The target is a CopG family transcriptional regulator from Chloroflexota.

Target sequence: MRYARCIHNEGNEASLDVGSIYKVLRTTETEKASGMLRVVDNEGEDYLYPDDWFEPVPEREIASMLSEPLTIYVSQLVKTEIRDRANARGISMSAVVRTWIDERLDLPAQAGQAAS

Starting nanobody, numbered sequentially along its chain: DVQLVESGGGVVQPGGSLRLSCVASGYTVSSLSLGWYRQAPGKEREKVAHIGRSGNTYYADSAKGRFTISRDESKNTVYLQMNSLRPEDTAAYYCRAFDWDEWEDYWGQGTLVTVSS

In silico complex, binder last:
């Protein structure tokens, strides 16, 4: 899986935030030759952007950083069920939830958390 | 193979200036995404500055207004001009190059910058 951090967004401030990390999809040979990256932007759709609007982020660096919080409220029953599954697998509750999120988001099986 | 060699590090007083150089071989600097990173003892490596293939630049907040990244295609070199240096800038500084076409990442061996009063 390939990722890049946005470093320039003039004219596209709604679609890209400077400092945010975005997924980079495979490109055609013509797109590569044109200096373009296919990026899934804030709207969740892929578009072509100039590659010098980005800096690369190695997948390993992303996996080691697990630093973006997502805070949600769930029922007591849901939390208990998550805890029970985590205990059965010997992993954290967050790891259980991350696995489900990765599965649902149509990410490659190697979505940063599982691959080294 | 891309090889990166940094130079220009040294010891300087607070308020001083240094210019770091990174000479690339095996590739043309204008075809790469280039950056400078630093790592202070006991801390994680952090980005300082970046220049893309078309010349767009980015600076970390700690460097903005004091540091300038540039490149010289005729010498196949990327520079980091560091002005108004502070003790907290003390670190090993690393040149990084990335090839978007091959998705390959290259790092230099680093050059030490010490800012002490």
């Amino acid at each position: 899986m390939r990722y890049a951090r946005c470093i320039h967004n003039e004219g596209n401030e709604a679609s890209l935030d400077v400092g945010s990390i975005y997924k980079v999809l495979r490109t055609t040979e013509t797109e590569k030759a044109s200096g373009m990256l296919r990026v899934v932007d804030n709207e969740g759709e892929d578009y072509l952007y100039p590659d010098d609007w980005f800096e690369p982020v190695p997948e390993r660096e992303i996996a080691s950083m697990l630093s973006e919080p997502l805070t949600i409220y769930v029922s007591q029953l849901v939390k208990t069920e998550i805890r029970d599954r985590a205990n059965a697998r010997g992993i954290s509750m967050s790891a259980v939830v991350r696995t489900w999120i990765d599965e649902r988001l149509d990410l490659p099986a190697q979505a940063g958390q599982a691959a080294s | 193979d891309v090889q990166l060699v940094e130079s220009g590090g040294g010891v300087v007083q607070p308020g001083g200036s240094l210019r770091l150089s990174c000479v690339a071989s095996g590739y043309t600097v204008s075809s790469l995404s280039l950056g400078w990173y630093r790592q202070a003892p006991g801390k994680e490596r952090e980005k300082v500055a970046h220049i893309g293939r078309s010349g767009n630049t980015y600076y970390a907040d700690s460097a903005k207004g004091r540091f300038t990244i540039s490149r010289d295609e005729s010498k196949n070199t990327v520079y980091l001009q560091m002005n108004s240096l502070r003790p907290e800038d003390t670190a090993a500084y690393y040149c990084r190059a990335f090839d978007w076409d091959e998705w390959e990442d290259y790092w230099g061996q680093g050059t030490l910058v010490t800012v002490s009063s």

All structures and outcomes here come from a structural model, so they are plausible predictions that no experiment has verified.

## Variant 1

Is there any predicted binding penalty from N to M at position 56, W to E at 103 and D to I at 105?

Yes, a penalty, and the start remains the running best. In the starting binder, N56 in CDR2 hydrogen-bonds to target D52, W103 in CDR3 lies against target R2, Y3 and V24, and D105 has no lasting contact. The variant cannot be placed reliably. Losing both a polar bond and a broad aromatic surface may explain that.

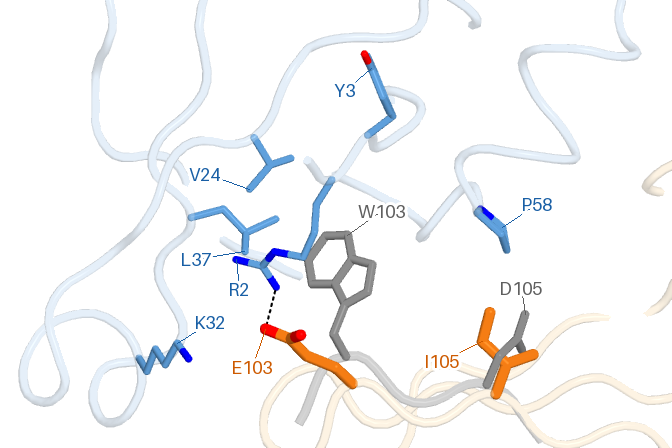
W to E at 103 and D to I at 105 near target R2, Y3 and V24, with old side chains gray, new ones orange and target residues blue. Dashes in these pictures mark polar contacts in a single prediction; only those that persist from model to model count as bonds in the text.

## Variant 2

Are G to N at position 55, W to K at 100 and D to S at 101 a predicted gain, loss or wash?

A loss, with no dependable pose. Binder G55 and D101 only graze the target, whereas W100 covers target A4, L37, D51, F54, E55 and P56. A charged lysine plausibly suits that partly hydrophobic patch poorly.

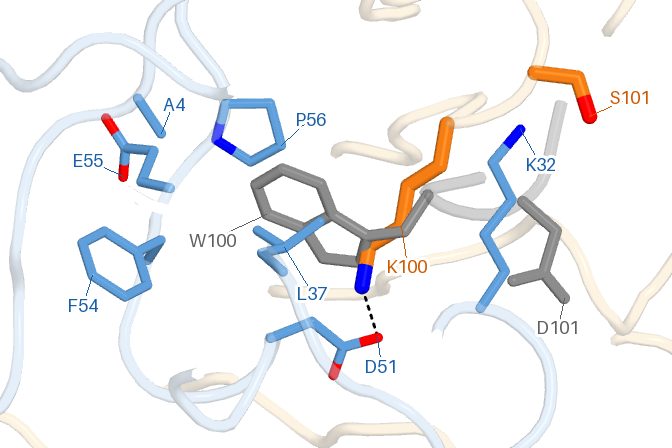
W to K at 100 and D to S at 101 beside target K32, L37, F54 and P56.

## Variant 3

Where does the model rank G to A at position 52 with R to K at 96 against the running best?

Above it, and both mutations are carried forward. The added methyl of binder A52 rests on target D52, which glycine hardly reached. At the base of CDR3, R96 only brushed target P56 and P58, while K96 forms a salt bridge with target E55. Binder E104 also gains a salt bridge with target R60. Either mutation could be responsible.

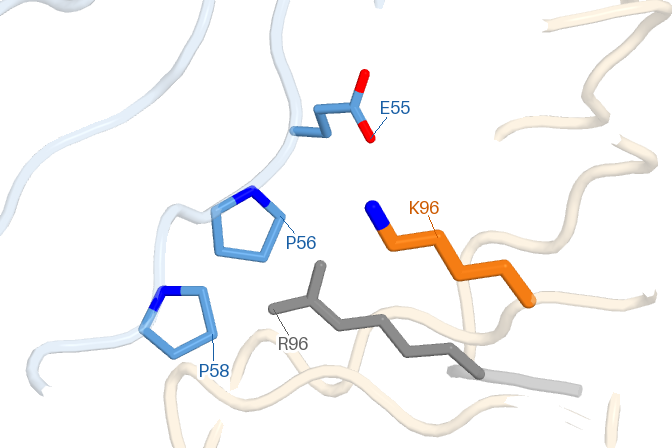
R to K at 96 with target E55, P56 and P58.

## Variant 4

How do W to R at position 100 and W to F at 103 alter predicted recognition of the target?

Recognition worsens greatly, and the pose becomes uncertain. Binder W100 sat on target L37, F54 and P56. W103 covered target R2, Y3, V24 and P56 and hydrogen-bonded to the target's backbone. Phenylalanine is smaller and lacks the indole NH, while arginine brings charge to a greasy patch, so both may hurt.

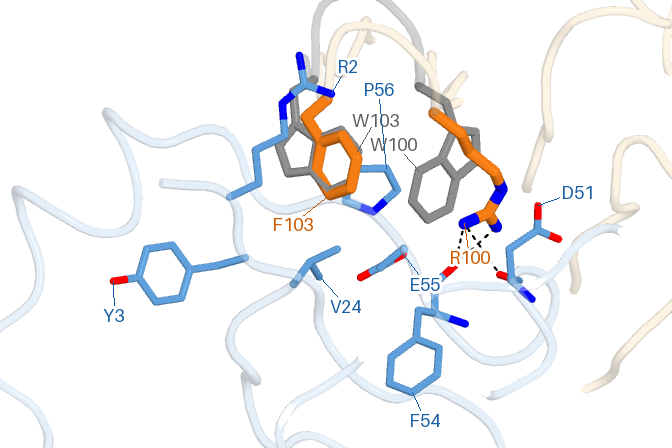
W to R at 100 and W to F at 103 among target R2, Y3, V24, F54 and P56.

## Variant 5

Do S to T at position 54, N to L at 56 and D to E at 105 favour or disfavour predicted binding?

They disfavour it, leaving no trustworthy pose. Binder S54 and N56 both hydrogen-bonded to target D52. Leucine cannot do so, and threonine's branch may crowd the site. Binder D105 paired with target R60 but lay near target E61, a repulsion that glutamate would probably retain.

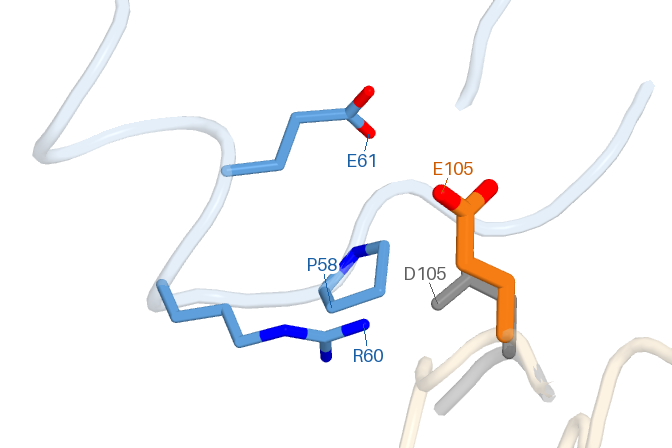
D to E at 105, laid onto the earlier pose, with target P58, R60 and E61.

## Variant 6

For predicted binding, are H to W at position 50 and S to Y at 54 an improvement or a regression?

A regression. Binder H50 touched target I7, and S54 bonded to target D52. The model finds no convincing placement for the variant, perhaps because two larger rings overfill the space between CDR2 and the target.

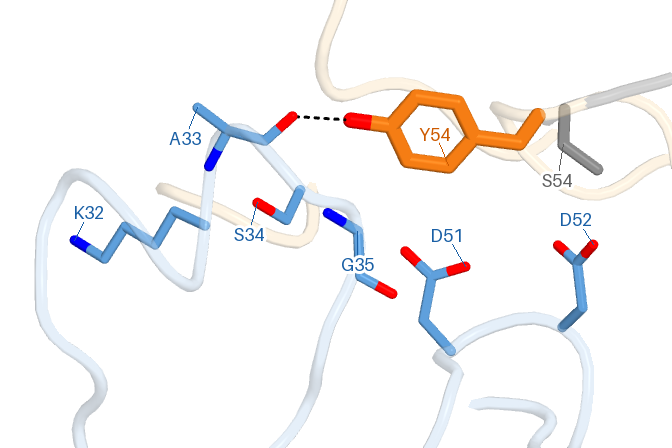
S to Y at 54 near target A33, S34, D51 and D52.

## Variant 7

Is any binding penalty expected from Y to H at position 58 and W to V at 103?

Yes, a large one, and no reliable pose emerges. Binder Y58, in CDR2, lay against target H8 and D52 and hydrogen-bonded to the latter. Histidine has less reach, and valine seems too small to replace binder W103 across target R2, Y3, V24 and P56.

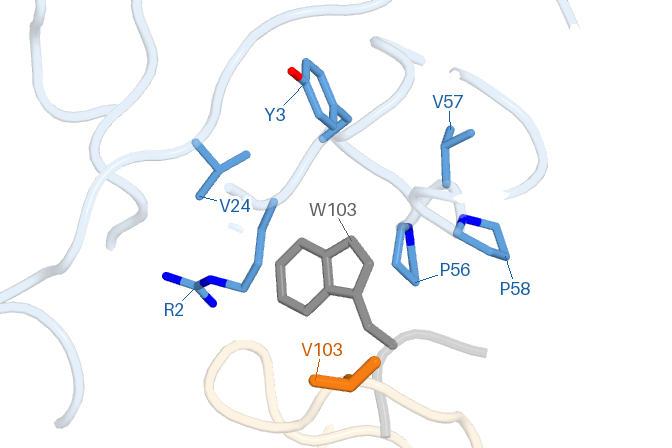
W to V at 103 with target R2, Y3, V24 and P56.

## Variant 8

Does the model call R to L at position 53, N to G at 56 and F to W at 98 a gain, loss or wash?

A wash, so the running best stands. The binder loses R53's salt bridge with target D51 and the hydrogen bonds from S54 and N56 to target D52. Meanwhile W98 extends the binder's contact from target P56 to P58. Extra ring packing may offset the polar losses, or those bonds may be worth little.

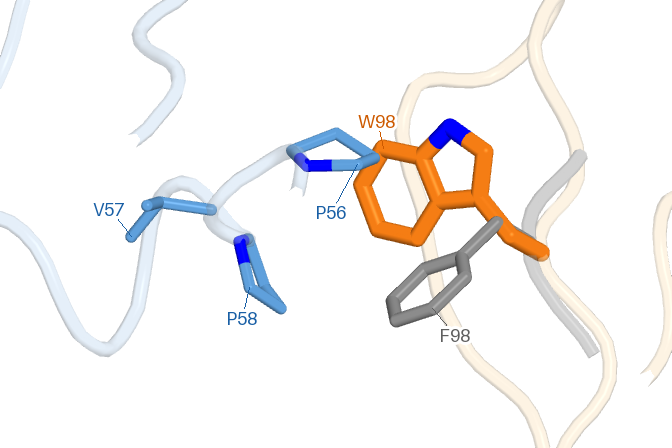
F to W at 98, with the old binder laid onto the new pose, beside target P56, V57 and P58.

## Variant 9

How should R to T at position 53 with W to R at 100 rank in predicted binding?

Below the running best, without a credible pose. Threonine cannot keep the salt bridge to target D51, but variant 8 tolerated that loss. Suspicion falls more on binder R100, which again puts a long cation where tryptophan met target L37, F54 and P56.

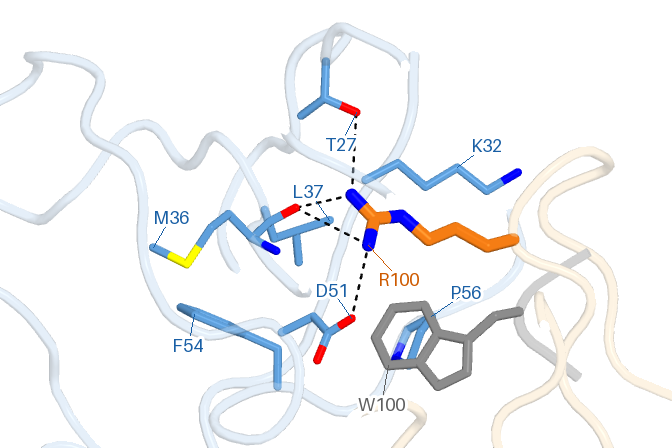
W to R at 100 near target L37, D51, F54 and P56.

## Variant 10

What do R to K at position 53 and E to I at 104 do to modelled recognition?

Recognition worsens. Binder R53 and E104 formed salt bridges with target D51 and R60, respectively, and neither replacement holds a stable contact. Keeping the positive charge at 53 does not preserve its pairing. Since that bridge was dispensable in variant 8, the loss at 104 may matter more.

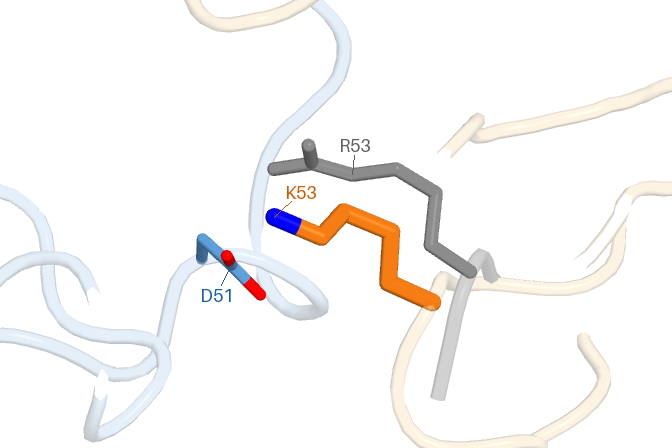
R to K at 53 with target D51.

## Variant 11

Is binding predicted to be favoured or disfavoured by Y to N at position 58, D to E at 101 and E to Q at 104?

Disfavoured. Binder N58 gives up tyrosine's contacts with target H8 and D52, and neutral Q104 loses target R60. Binder E101 forms a salt bridge with target K32 and a backbone hydrogen bond to target R2, where aspartate barely made contact. Those gains apparently cannot cover the losses.

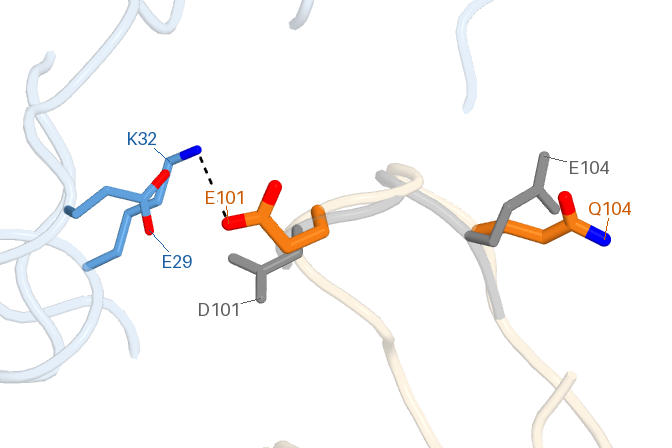
D to E at 101 and E to Q at 104, with the old binder laid onto the new pose and target E29 and K32 drawn.

## Variant 12

Are R to I at position 53 and W to L at 100 a predicted improvement or regression?

Neither; the variant performs on par and is not kept. Binder I53 only skims target D51. L100 gives up the packing on target L37, F54 and P56, though its backbone bonds to target R2. Tryptophan at 100 thus appears replaceable, and the earlier trouble may have come from lysine and arginine themselves.

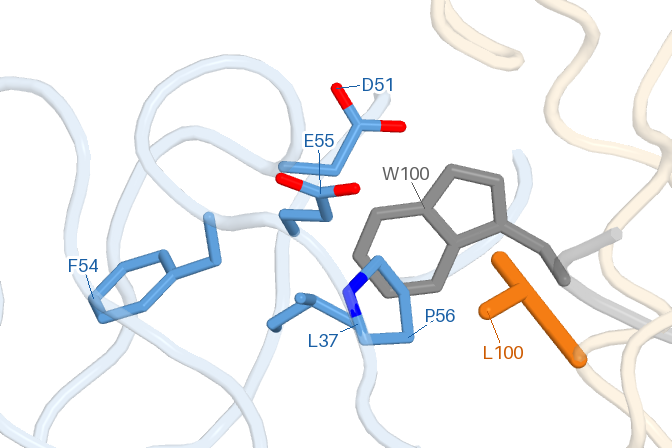
W to L at 100 beside target L37, F54 and P56.

## Variant 13

Does the model assign a binding penalty to Y to Q at position 58 and W to E at 103?

Yes, a heavy one, and it cannot settle on a pose. The binder loses the ring that met target H8 and D52 and the ring that spanned target R2, Y3, V24 and P56. Flexible polar side chains probably cannot reproduce those flat surfaces.

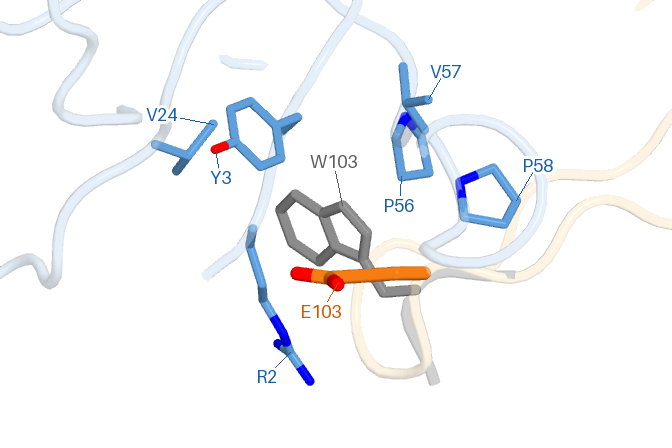
W to E at 103, laid onto the earlier pose, with target R2, Y3, V24 and P56.

## Variant 14

Do S to N at position 54, Y to L at 58 and E to N at 104 come to a predicted gain, loss or wash?

A loss. Binder N54 leaves target D52 for target S34 and G35, and L58 scarcely reaches D52. Binder N104 keeps a hydrogen bond to target R60 but no charge pairing. The looser hold on D52 and R60 is a likely cause.

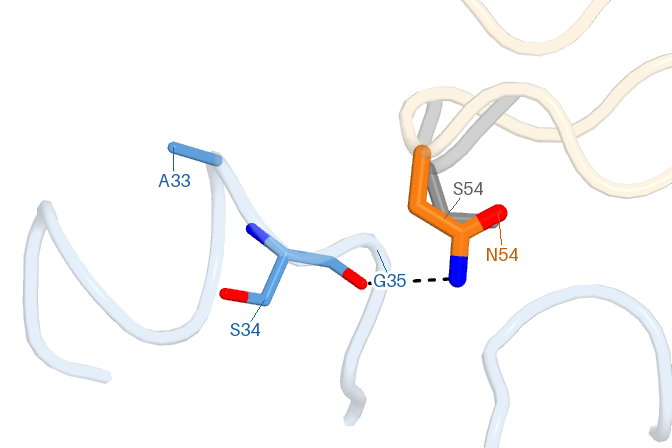
S to N at 54, with the old binder laid onto the new pose, near target A33, S34 and G35.

## Variant 15

Where do L to M at position 32 and D to E at 101 rank against the running best in predicted binding?

Far above it, and both are carried forward. Binder position 32, in CDR1, has no persistent target contact before or after, and E101 only grazes target R2 and K32. Elsewhere, binder K47 and F98 gain contacts with target I7, and W100 with target A4. The mutated residues' own contacts do not explain so large a gain; subtle reseating of the loops might.

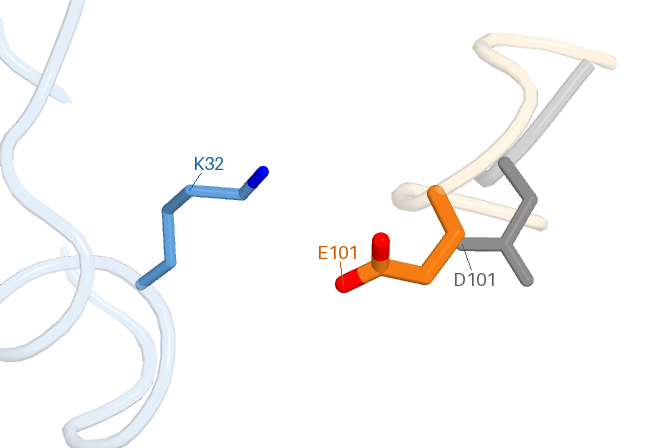
D to E at 101 with target K32.

## Variant 16

How is recognition expected to change with S to N at position 54 and K to R at 96?

It worsens sharply. Binder N54 still hydrogen-bonds to target D52, but R96 lacks lysine's salt bridge with target E55. Binder K47 picks up E55 while losing target I7; binder H50 also loses I7, and Y37 loses E55. This rearrangement may be the cost, and either mutation could drive it.

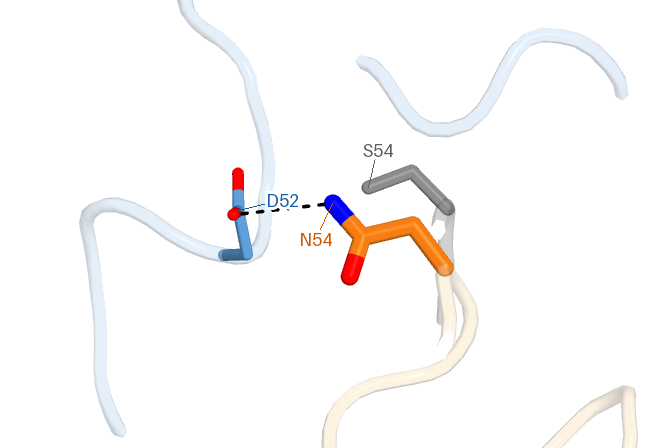
S to N at 54 with target D52.

## Variant 17

In the model, do R to I at position 53 and S to D at 54 favour or disfavour binding?

They strongly disfavour it. The pose shifts, and both binder residues abandon target D51 and D52 for the region around target A33. Binder contacts with target I7 and E55 are lost too. Isoleucine at 53 was tolerated in variant 12, which points to repulsion between binder D54 and the target's two aspartates.

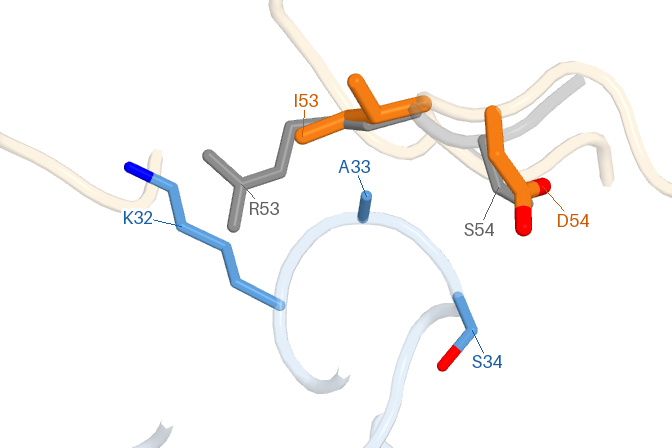
R to I at 53 and S to D at 54, with the old binder laid onto the new pose, near target K32, A33 and S34.

## Variant 18

Is predicted binding improved or set back by W to I at position 100 and W to I at 103?

It is set far back, with no secure pose. The two binder rings covered a surface running from target R2 and Y3 to L37, F54 and P56. Since leucine was tolerated at 100, the loss of W103's packing and its bond to the target Y3 backbone is the likelier cause.

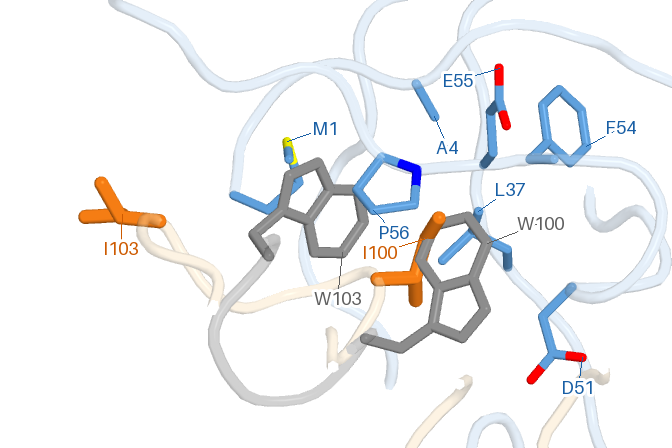
W to I at 100 and at 103 near target A4, L37, F54 and P56.

## Variant 19

Is there any predicted penalty from K to R at position 96, W to H at 100 and D to S at 105?

None; it is a bonus, and all three are kept. Binder R96 now pairs with target E61, while K47 takes over target E55. Binder H100 retains only target P56 from tryptophan's broad footprint. Binder S105 gives up a salt bridge with target R60 but removes an acid from beside E61. Better charge matching plausibly outweighs the lost packing, though no mutation is isolated.

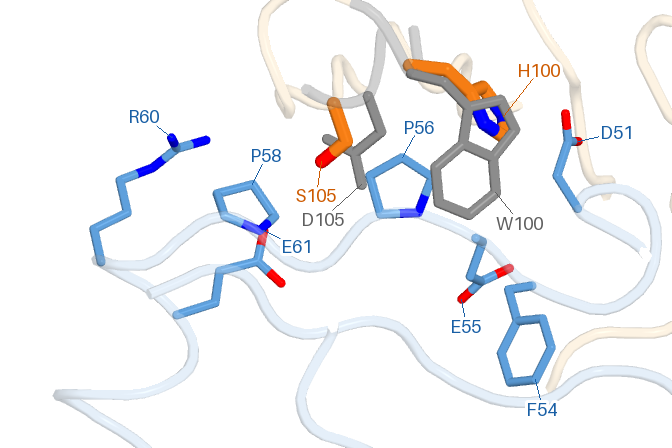
W to H at 100 and D to S at 105 with target P56, P58, R60 and E61.

## What the target wants

Variant 19 is the best overall, predicted to bind far better than the start and with a confidently modelled interface. It carries M32, A52, H100, E101 and S105, with position 96 back at arginine.

Final sequence: DVQLVESGGGVVQPGGSLRLSCVASGYTVSSMSLGWYRQAPGKEREKVAHIARSGNTYYADSAKGRFTISRDESKNTVYLQMNSLRPEDTAAYYCRAFDHEEWESYWGQGTLVTVSS

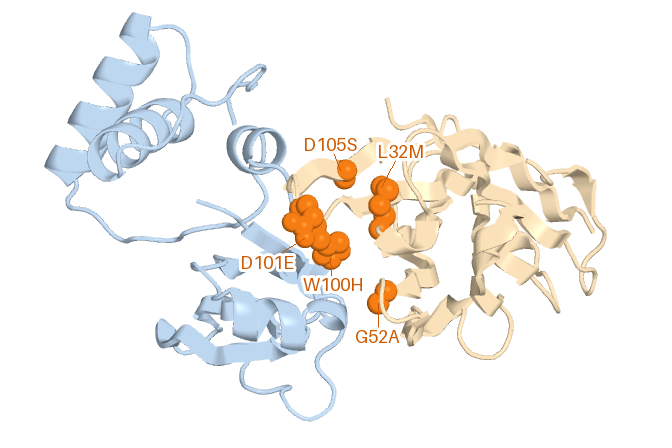
The final complex, with the target pale blue, the binder pale orange and side chains that differ from the start as orange spheres.

The predictions favour tryptophan at binder position 103, covering target R2, Y3, V24, L37 and P56, and tyrosine at 58, against target I7, H8 and D52. They also favour small residues facing target D52, namely alanine at 52 and serine at 54. Every variant replacing W103, Y58 or S54 fares worse, although always with other mutations present.

The preferred charge pattern has an acid at binder 104 for target R60, and bases at 47 and 96 for target E55 and E61, with binder Y37 also bonding to E55. Neutral serine at 105 fits this arrangement. Binder M32 and E101 are favoured as a pair, for unclear reasons.

Binder positions 53, 56 and 100 allow some substitutions, and 98 can hold either phenylalanine or tryptophan against target P56. The predictions argue against lysine or arginine at 100, bulk or negative charge at 54, and loss of the rings at 58 and 103.